Designing a minibinder against RaiA

The target is the ribosome-associated translation inhibitor RaiA from Denitromonas.

Target sequence: MMHVDIKSQGFEMTPALRNYTLQRLQSSLGRIRDRARHVSVHLSDENGPRGGVDKRCLVAIHIAGGAPVVIEDTREDMYSAIDRVSKRAMNSLMRRLSRTHARRGRESRRPVMDALANTDEPA

Starting binder sequence: QPLPENFFPIPDEDGRELYLEHPYADDEPPERPVAVVRRPFPDDPNGAEYVPVPPGEVPEYVYERFRELLRERRARNA

Here is the predicted structure of the unmutated complex.
Amino acid sequence: MMHVDIKSQGFEMTPALRNYTLQRLQSSLGRIRDRARHVSVHLSDENGPRGGVDKRCLVAIHIAGGAPVVIEDTREDMYSAIDRVSKRAMNSLMRRLSRTHARRGRESRRPVMDALANTDEPA
Amino acid sequence: QPLPENFFPIPDEDGRELYLEHPYADDEPPERPVAVVRRPFPDDPNGAEYVPVPPGEVPEYVYERFRELLRERRARNA
């Protein structure tokens, strides 16, 4: 089970936003969410009277045997920021694990996750 | 722009900002916490990935500065 910690700054977290964030991340990570030992999500709202691009989502995904994946995005709408971060987090996680996995552990390790076995670096 | 409270920005001598993650609460940080640098996406600069810096490429003074900042924050919050 993926443990997700969601915090907000500059606004009050609603149950709807919290649930959307959880569901969106779980959906985006799919099968490789079992590689995520802990996920931190930070949502912030910089109050600006003129409006604009001030809703920020930052996700840090901690995985075994590698550096975390950290993605941020800022939009006019918080749900849109969460969407973009979720898509990019999946892509970045796949690329990160493929690069580290292929170079160092090839000789003695069988990939536990099928997605990682298919993500050779394009390097 | 505000960062999550668990990341400390520390400039290196080349003018880049390194971000060091620390645990919440009073837990002891690892001796060499993960360090990352911000890399905006070329196709959408409102987004960015924070790319890890291998521990051997982080100057020791950055870790020393991180520990100093963490001590100062904890003393202020005590």

Every structure here is computed, and every verdict on binding is a prediction from a modeled interface rather than a measurement.

What does Phe7Ile + Ala48Met do to the starting binder, our first working design? It underperforms in silico and is dropped. On the binder's first strand, Phe7 only grazes target Val70, whereas Ile7 rests against target Leu58. On its fourth strand, Met48 repeats alanine's backbone hydrogen bond and packing with target Glu72. These contacts do not explain the decline.

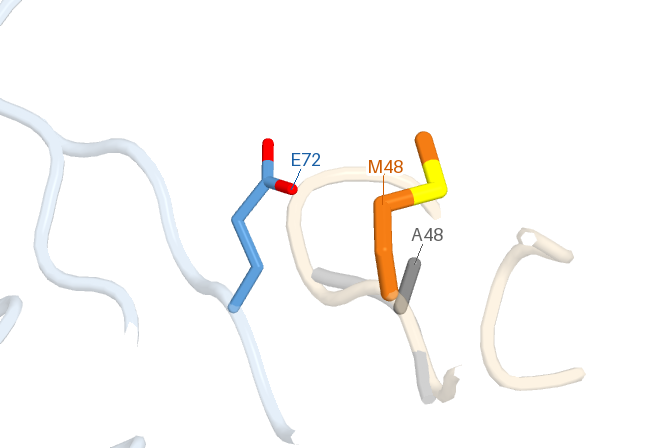
Ala48Met beside target Glu72, with the old side chain gray, the new one orange and target residues blue. Only one of the repeated predictions is pictured each time, with dashes for its possible hydrogen bonds; the text counts only contacts that most of the models share.

How does Pro2Asp + Arg38Tyr compare? It performs about the same in silico, so the working design stands. Loop residue 2 keeps its backbone hydrogen bond to target Arg56. Tyr38, on the third strand, gives up arginine's salt bridge to target Glu72, while binder Tyr24 moves from target Lys7 to hydrogen bond with His38. The bridge may be dispensable, or its loss may be offset.

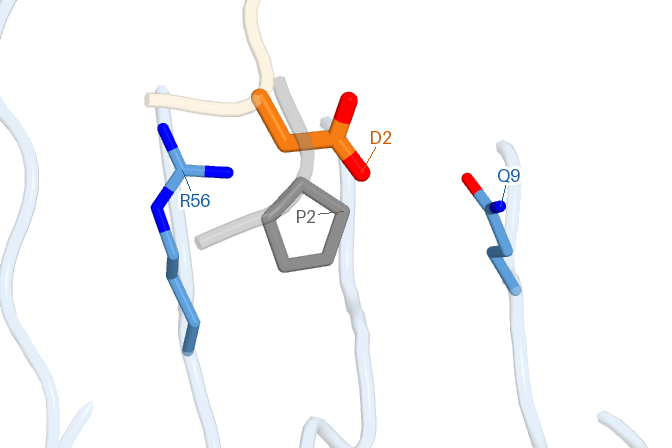
Pro2Asp with target Gln9 and Arg56.

What about Asn6Thr + Arg38Leu? This pair is expected to hurt and is set aside. Thr6 hydrogen bonds to and packs against target His42, which asparagine only brushes, but Leu38 cannot form the salt bridge to target Glu72. Binder Tyr24 also leaves target Lys7, this time without a new partner, which may be why this trial fares worse than the previous one.

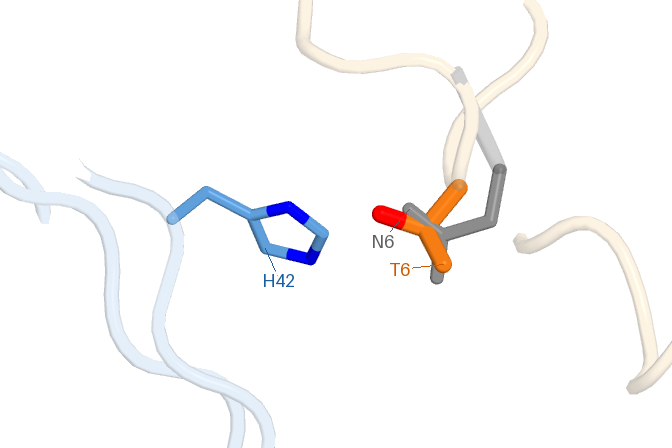
Asn6Thr with target His42.

Does Asp44Ala + Asn46Thr + Pro52Leu improve the binder? It underperforms badly in silico and is discarded, with no reliable bound structure to inspect. In the working design, loop residue Asp44 forms salt bridges with target Arg75 and Arg84, Asn46 pairs backbones with target Thr74, and Pro52 lies against target Ala67 and Arg96. Losing the acid is a plausible cause, though three simultaneous replacements leave that open.

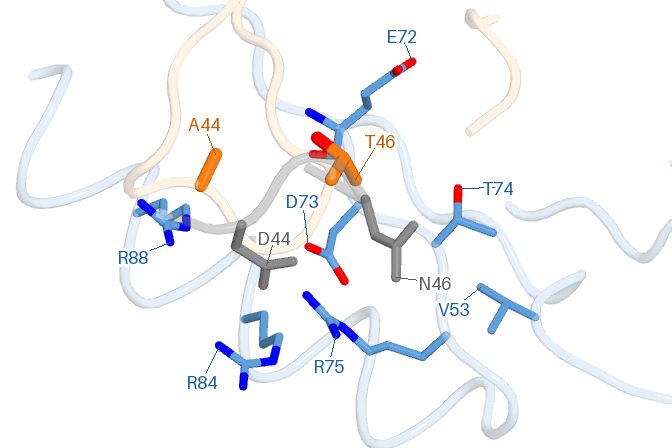
Asn46Thr and Asp44Ala laid onto the earlier pose, near target residues including Thr74, Arg75 and Arg84.

What follows from Ala48Leu + Tyr50Trp + Pro52Tyr, all on the fourth strand? The set is expected to hurt and is not kept. Leu48 retains alanine's contacts. Trp50 preserves tyrosine's hydrogen bonds to target Val70 and Glu72 but trades packing on Glu72 for Leu58, and Tyr52 trades target Arg96 for Pro68. The binder shifts, losing contacts through its Tyr24 and Val34, which suggests that the combined bulk fits poorly.

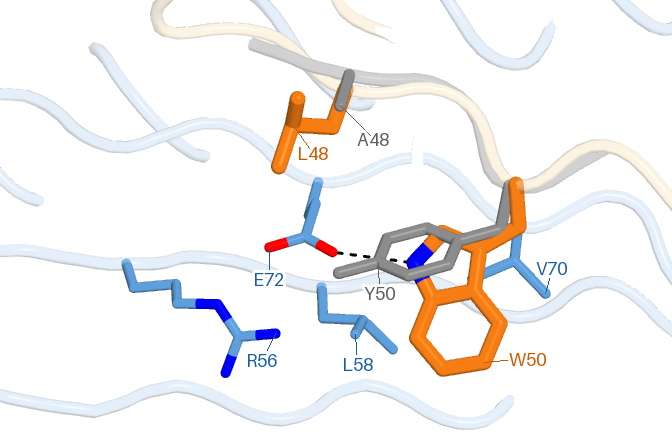
Tyr50Trp and Ala48Leu with target Arg56, Leu58, Val70 and Glu72.

How does the loop respond to Asp43Glu + Asp44Lys? The pair is expected to hurt severely and is rejected; the model cannot place the binder with confidence. The original aspartates form salt bridges with target Arg88, Arg75 and Arg84. Glu43 preserves the charge, but Lys44 reverses it, so repulsion from the arginines is a likely explanation.

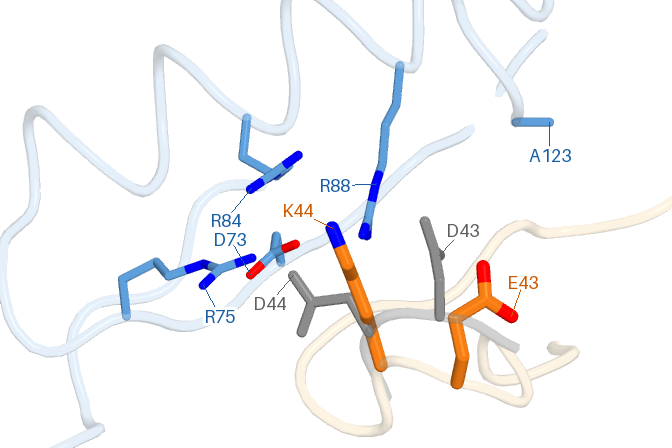
Asp44Lys and Asp43Glu with target residues including Asp73, Arg75, Arg84 and Arg88.

What is the effect of Asp44Tyr + Tyr50Arg? The variant underperforms by a wide margin in silico, has no dependable pose and is dropped. Tyr44 lacks the charge that pairs with target Arg75 and Arg84, and Arg50 substitutes a flexible cation for a ring that lies across target Val70 and Glu72. Either loss could be responsible.

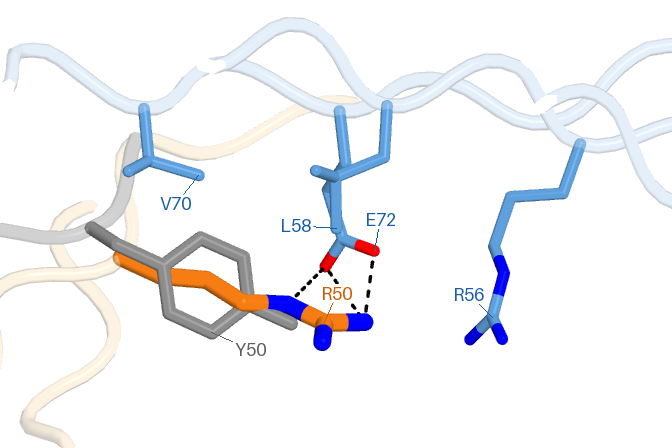
Tyr50Arg with target Arg56, Leu58, Val70 and Glu72.

Where does Glu5Gly + Asn6Glu lead? It outperforms the working design in silico and takes its place. Glu5 has no lasting target contact, while Gly5 lightly touches target Ser40 and His42, and Glu6 packs against His42 where asparagine only grazes it. Binder Phe7 gains target Ala60, and binder Tyr24 switches from target Lys7 to His38. The first strand seems to settle more snugly, though neither replacement can claim sole credit.

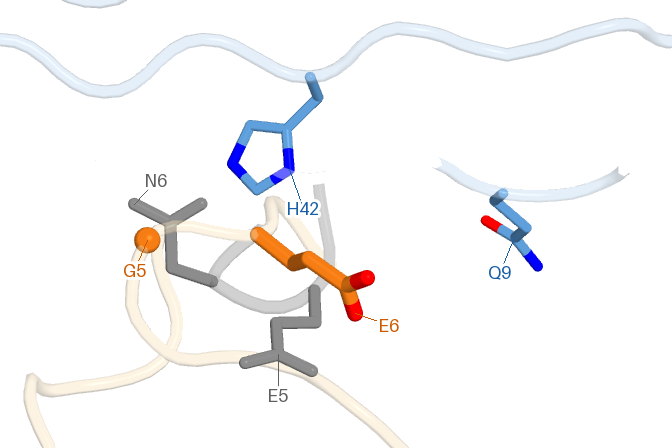
Glu5Gly and Asn6Glu near target Gln9 and His42, with the old binder laid onto the new pose.

Can the binder accommodate Phe41Tyr + Ala48Glu? The pair is expected to hurt greatly and is discarded, with no trustworthy complex emerging. Loop residue Phe41 packs against target Ile71 and Arg88, where an added hydroxyl may fit poorly. Ala48 sits against target Glu72, so a glutamate there could bring two negative charges together.

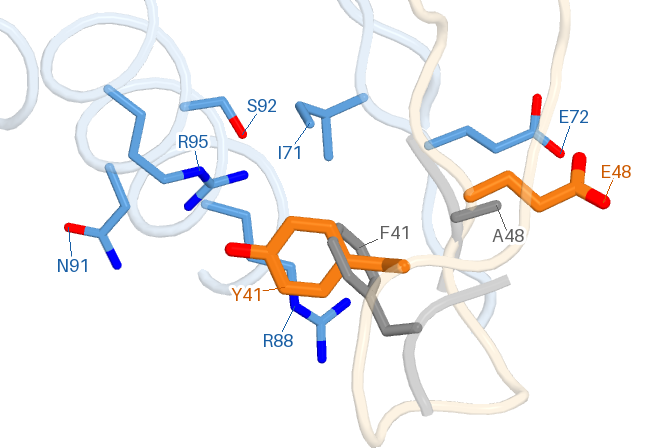
Phe41Tyr and Ala48Glu with target residues including Ile71, Glu72 and Arg88.

What happens with Glu6Tyr + Phe7Glu? It underperforms in silico, leaving the working design unchanged. Phe7 by now covers target Leu58, Ala60 and Val70, but Glu7 makes no stable contact, as one might expect of a charge offered to a nonpolar patch. Tyr6 reaches Val70 in place of target His42, and binder Tyr50 gains a hydrogen bond to target Arg56, apparently too little compensation.

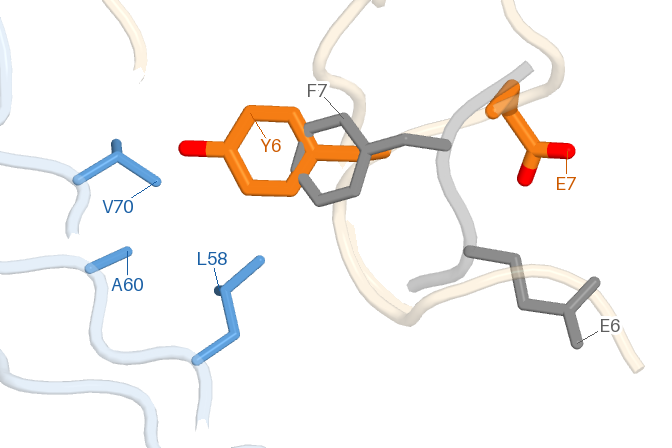
Glu6Tyr and Phe7Glu near target Leu58, Ala60 and Val70, with the old binder laid onto the new pose.

How does Glu6Ser + Tyr50Gln fare? It underperforms heavily in silico, yields no credible pose and is set aside. Serine offers less surface than the glutamate that rests on target His42. Glutamine can still make hydrogen bonds, but it lacks the broad ring that Tyr50 spreads over target Leu58, Val70 and Glu72, and that may be the greater loss.

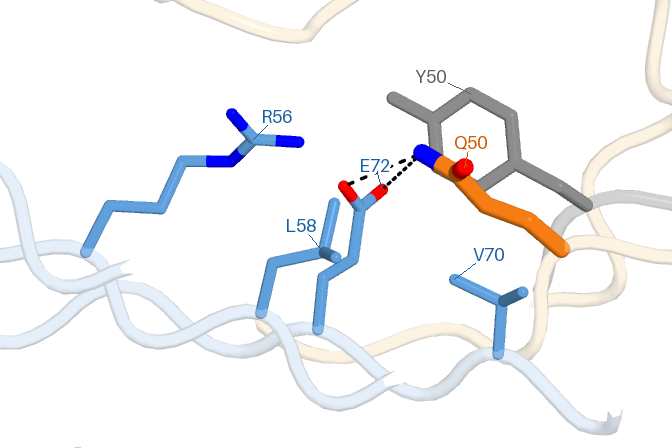
Tyr50Gln with target Arg56, Leu58, Val70 and Glu72.

What does Val34Pro + Ala48Thr bring? It is expected to help and becomes the working design. Loop residue Val34 packs only against target Ala67, whereas Pro34 also reaches Pro68 and may stiffen the loop. Thr48 keeps the backbone hydrogen bond to target Glu72 but loses alanine's packing there. Threonine generally suits strands, so it could contribute in a way the contacts do not show.

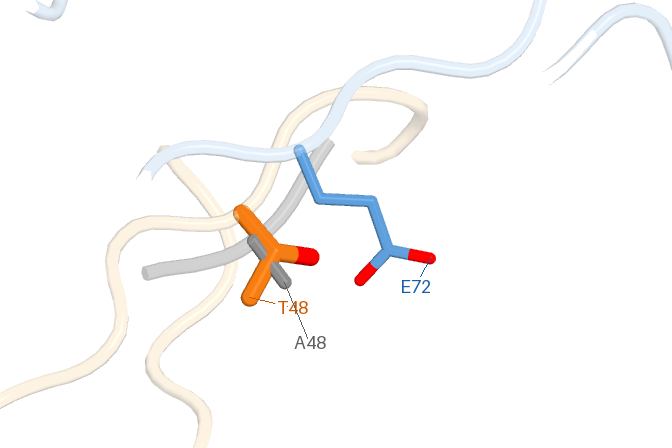
Ala48Thr with target Glu72.

Is anything gained from Phe7Leu + Phe41Tyr? The pair underperforms in silico and is not retained. Leu7 only skims target Leu58 and Val70, where phenylalanine packs against Ala60 and Val70. Tyr41 keeps target Arg88 but loses Ile71. The salt bridge to Arg88 passes from binder Asp43 to Asp44, and binder Pro34 loses target Pro68. Thinner nonpolar packing probably accounts for the decline.

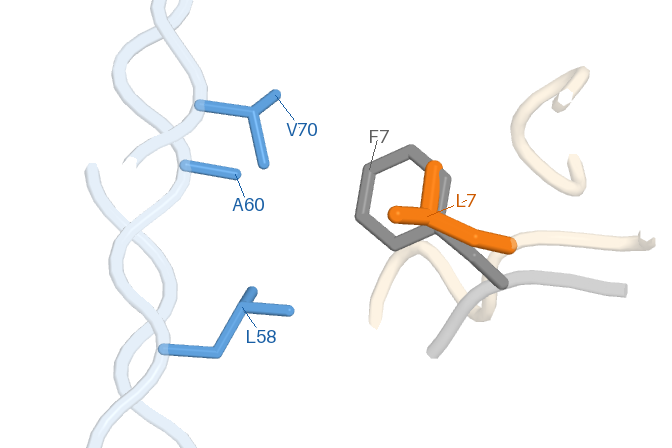
Phe7Leu with target Leu58, Ala60 and Val70.

What comes of Glu21Asp + Pro34Arg? It is expected to hurt substantially and is dropped. On the second strand, the shorter Asp21 loses glutamate's hydrogen bond to target His62. Arg34 still packs against target Ala67 and Pro68 and adds a hydrogen bond to the Gly66 backbone. However, the binder shifts, its Phe7 leaves target Ala60 and Val70, and its Tyr24 leaves target His38. These losses seem to outweigh the new bond and binder Pro52's regained contact with target Arg96.

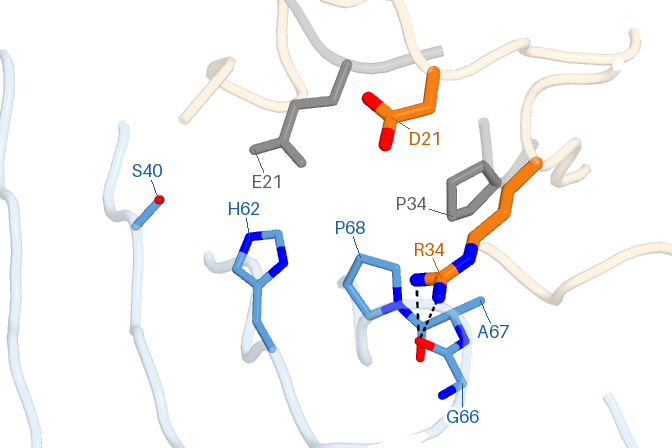
Pro34Arg and Glu21Asp with target residues including His62, Gly66, Ala67 and Pro68.

How does Phe41Leu + Asp43Thr + Gly47Glu measure up? It underperforms sharply in silico and is rejected. Leu41 holds target Arg88 but not Ile71, which binder Glu49 also loses, and Thr43 forfeits the salt bridge to Arg88. Unlike the glycine, which hardly meets the target, Glu47 forms salt bridges with target Arg75 and Arg84, but it also approaches the like-charged Asp73. New salt bridges do not guarantee a better predicted interface.

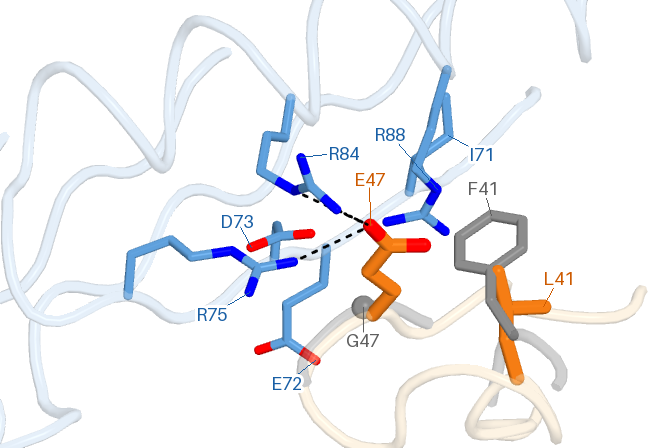
Gly47Glu and Phe41Leu with target residues including Ile71, Asp73, Arg75, Arg84 and Arg88.

What about Pro42Arg + Asp43Ala + Gly47Pro? The set is expected to hurt considerably and is discarded. Neither residue at position 42 holds the target, Ala43 loses the salt bridge to target Arg88, and Pro47 just brushes target Glu72. The binder moves: its Ala35 and Val37 gain contacts, but its Pro34 leaves target Ala67 and Pro68, and its Arg38 parts from Glu72. Removing one proline and adding another may distort the turn into the fourth strand.

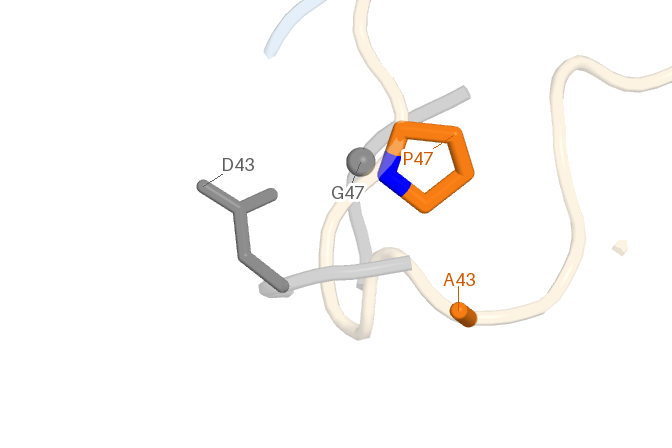
Gly47Pro and Asp43Ala, with the old binder laid onto the new pose and no target residue near enough to draw.

How does Glu6Ile + Tyr50Glu perform? It underperforms drastically in silico, gives no convincing complex and is dropped. Isoleucine cannot make the side-chain hydrogen bond that Glu6 now forms with target His42. Glu50 removes the ring covering target Leu58 and Val70 and would put an acid near target Glu72, probably a poor match on both counts.

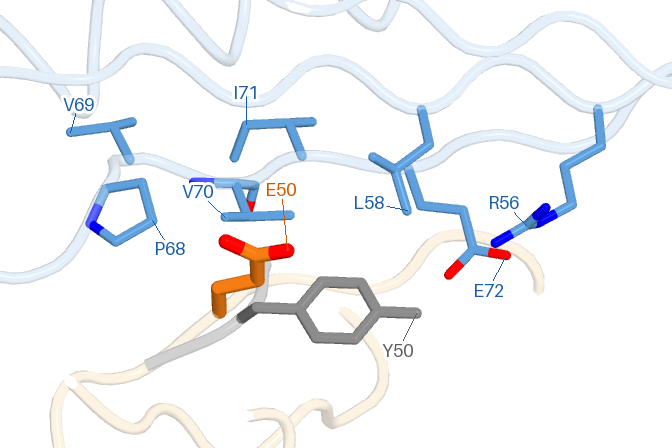
Tyr50Glu laid onto the earlier pose, near target residues including Arg56, Leu58, Val70 and Glu72.

What results from Val36Leu + Pro55Ala + Tyr61Glu? It outperforms the working design in silico and is carried forward. On the third strand, Val36 only grazes target Ala67, while the longer Leu36 packs against target Val70. Loop position 55 and helix position 61 have no lasting target contact before or after. The added nonpolar packing is the most direct explanation, though indirect effects of the other two replacements remain possible.

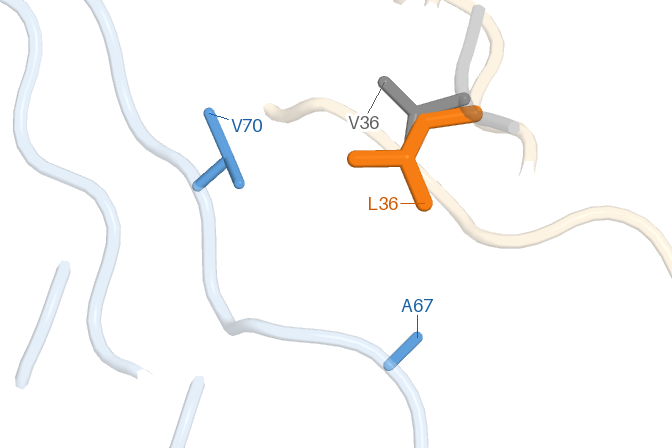
Val36Leu with target Ala67 and Val70.

This design is the best overall and far outperforms the starting binder in silico, with a confidently predicted interface. It carries Glu5Gly + Asn6Glu + Val34Pro + Val36Leu + Ala48Thr + Pro55Ala + Tyr61Glu.

Final binder sequence: QPLPGEFFPIPDEDGRELYLEHPYADDEPPERPPALVRRPFPDDPNGTEYVPVPAGEVPEEVYERFRELLRERRARNA

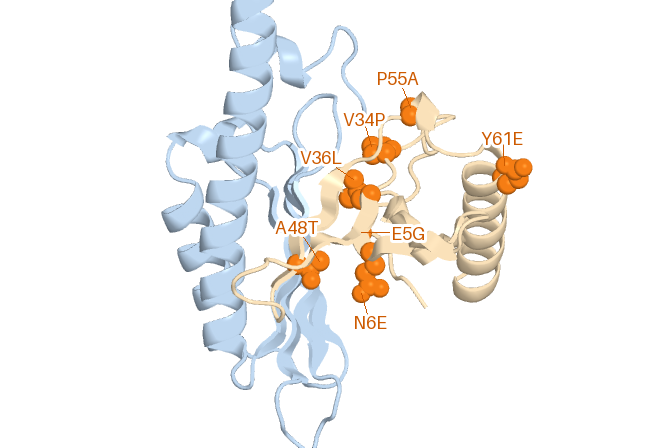
The whole final complex, with the target pale blue, the binder pale orange and side chains that differ from the start as orange spheres.

The predictions favor a binder that pairs its backbone with the target's strand, through Asn46, Thr48 and Tyr50 to target Thr74, Glu72 and Val70. They also favor covering the nonpolar patch at target Leu58, Ala60 and Val70 with binder Phe7, Leu36 and Tyr50, flanked by binder Pro34 against target Ala67 and Pro68, and binder Phe41 against target Ile71 and Arg88.

Around this core, the predictions favor acids facing the target's arginines: Asp43 for Arg88, Asp44 for Arg75 and Arg84, and Glu49 for Arg95. Binder Gly5 and Glu6 fit against target His42, and binder Glu21 has the reach for target His62. Binder Arg38 complements target Glu72 but appears less essential.

The models disfavor variants that remove the acid at binder position 44, replace the rings at 7, 41 or 50, put long side chains at 48, or give up Gly47. Because every replacement is tested in company, these are patterns across trials, and the effect of any single one remains an inference.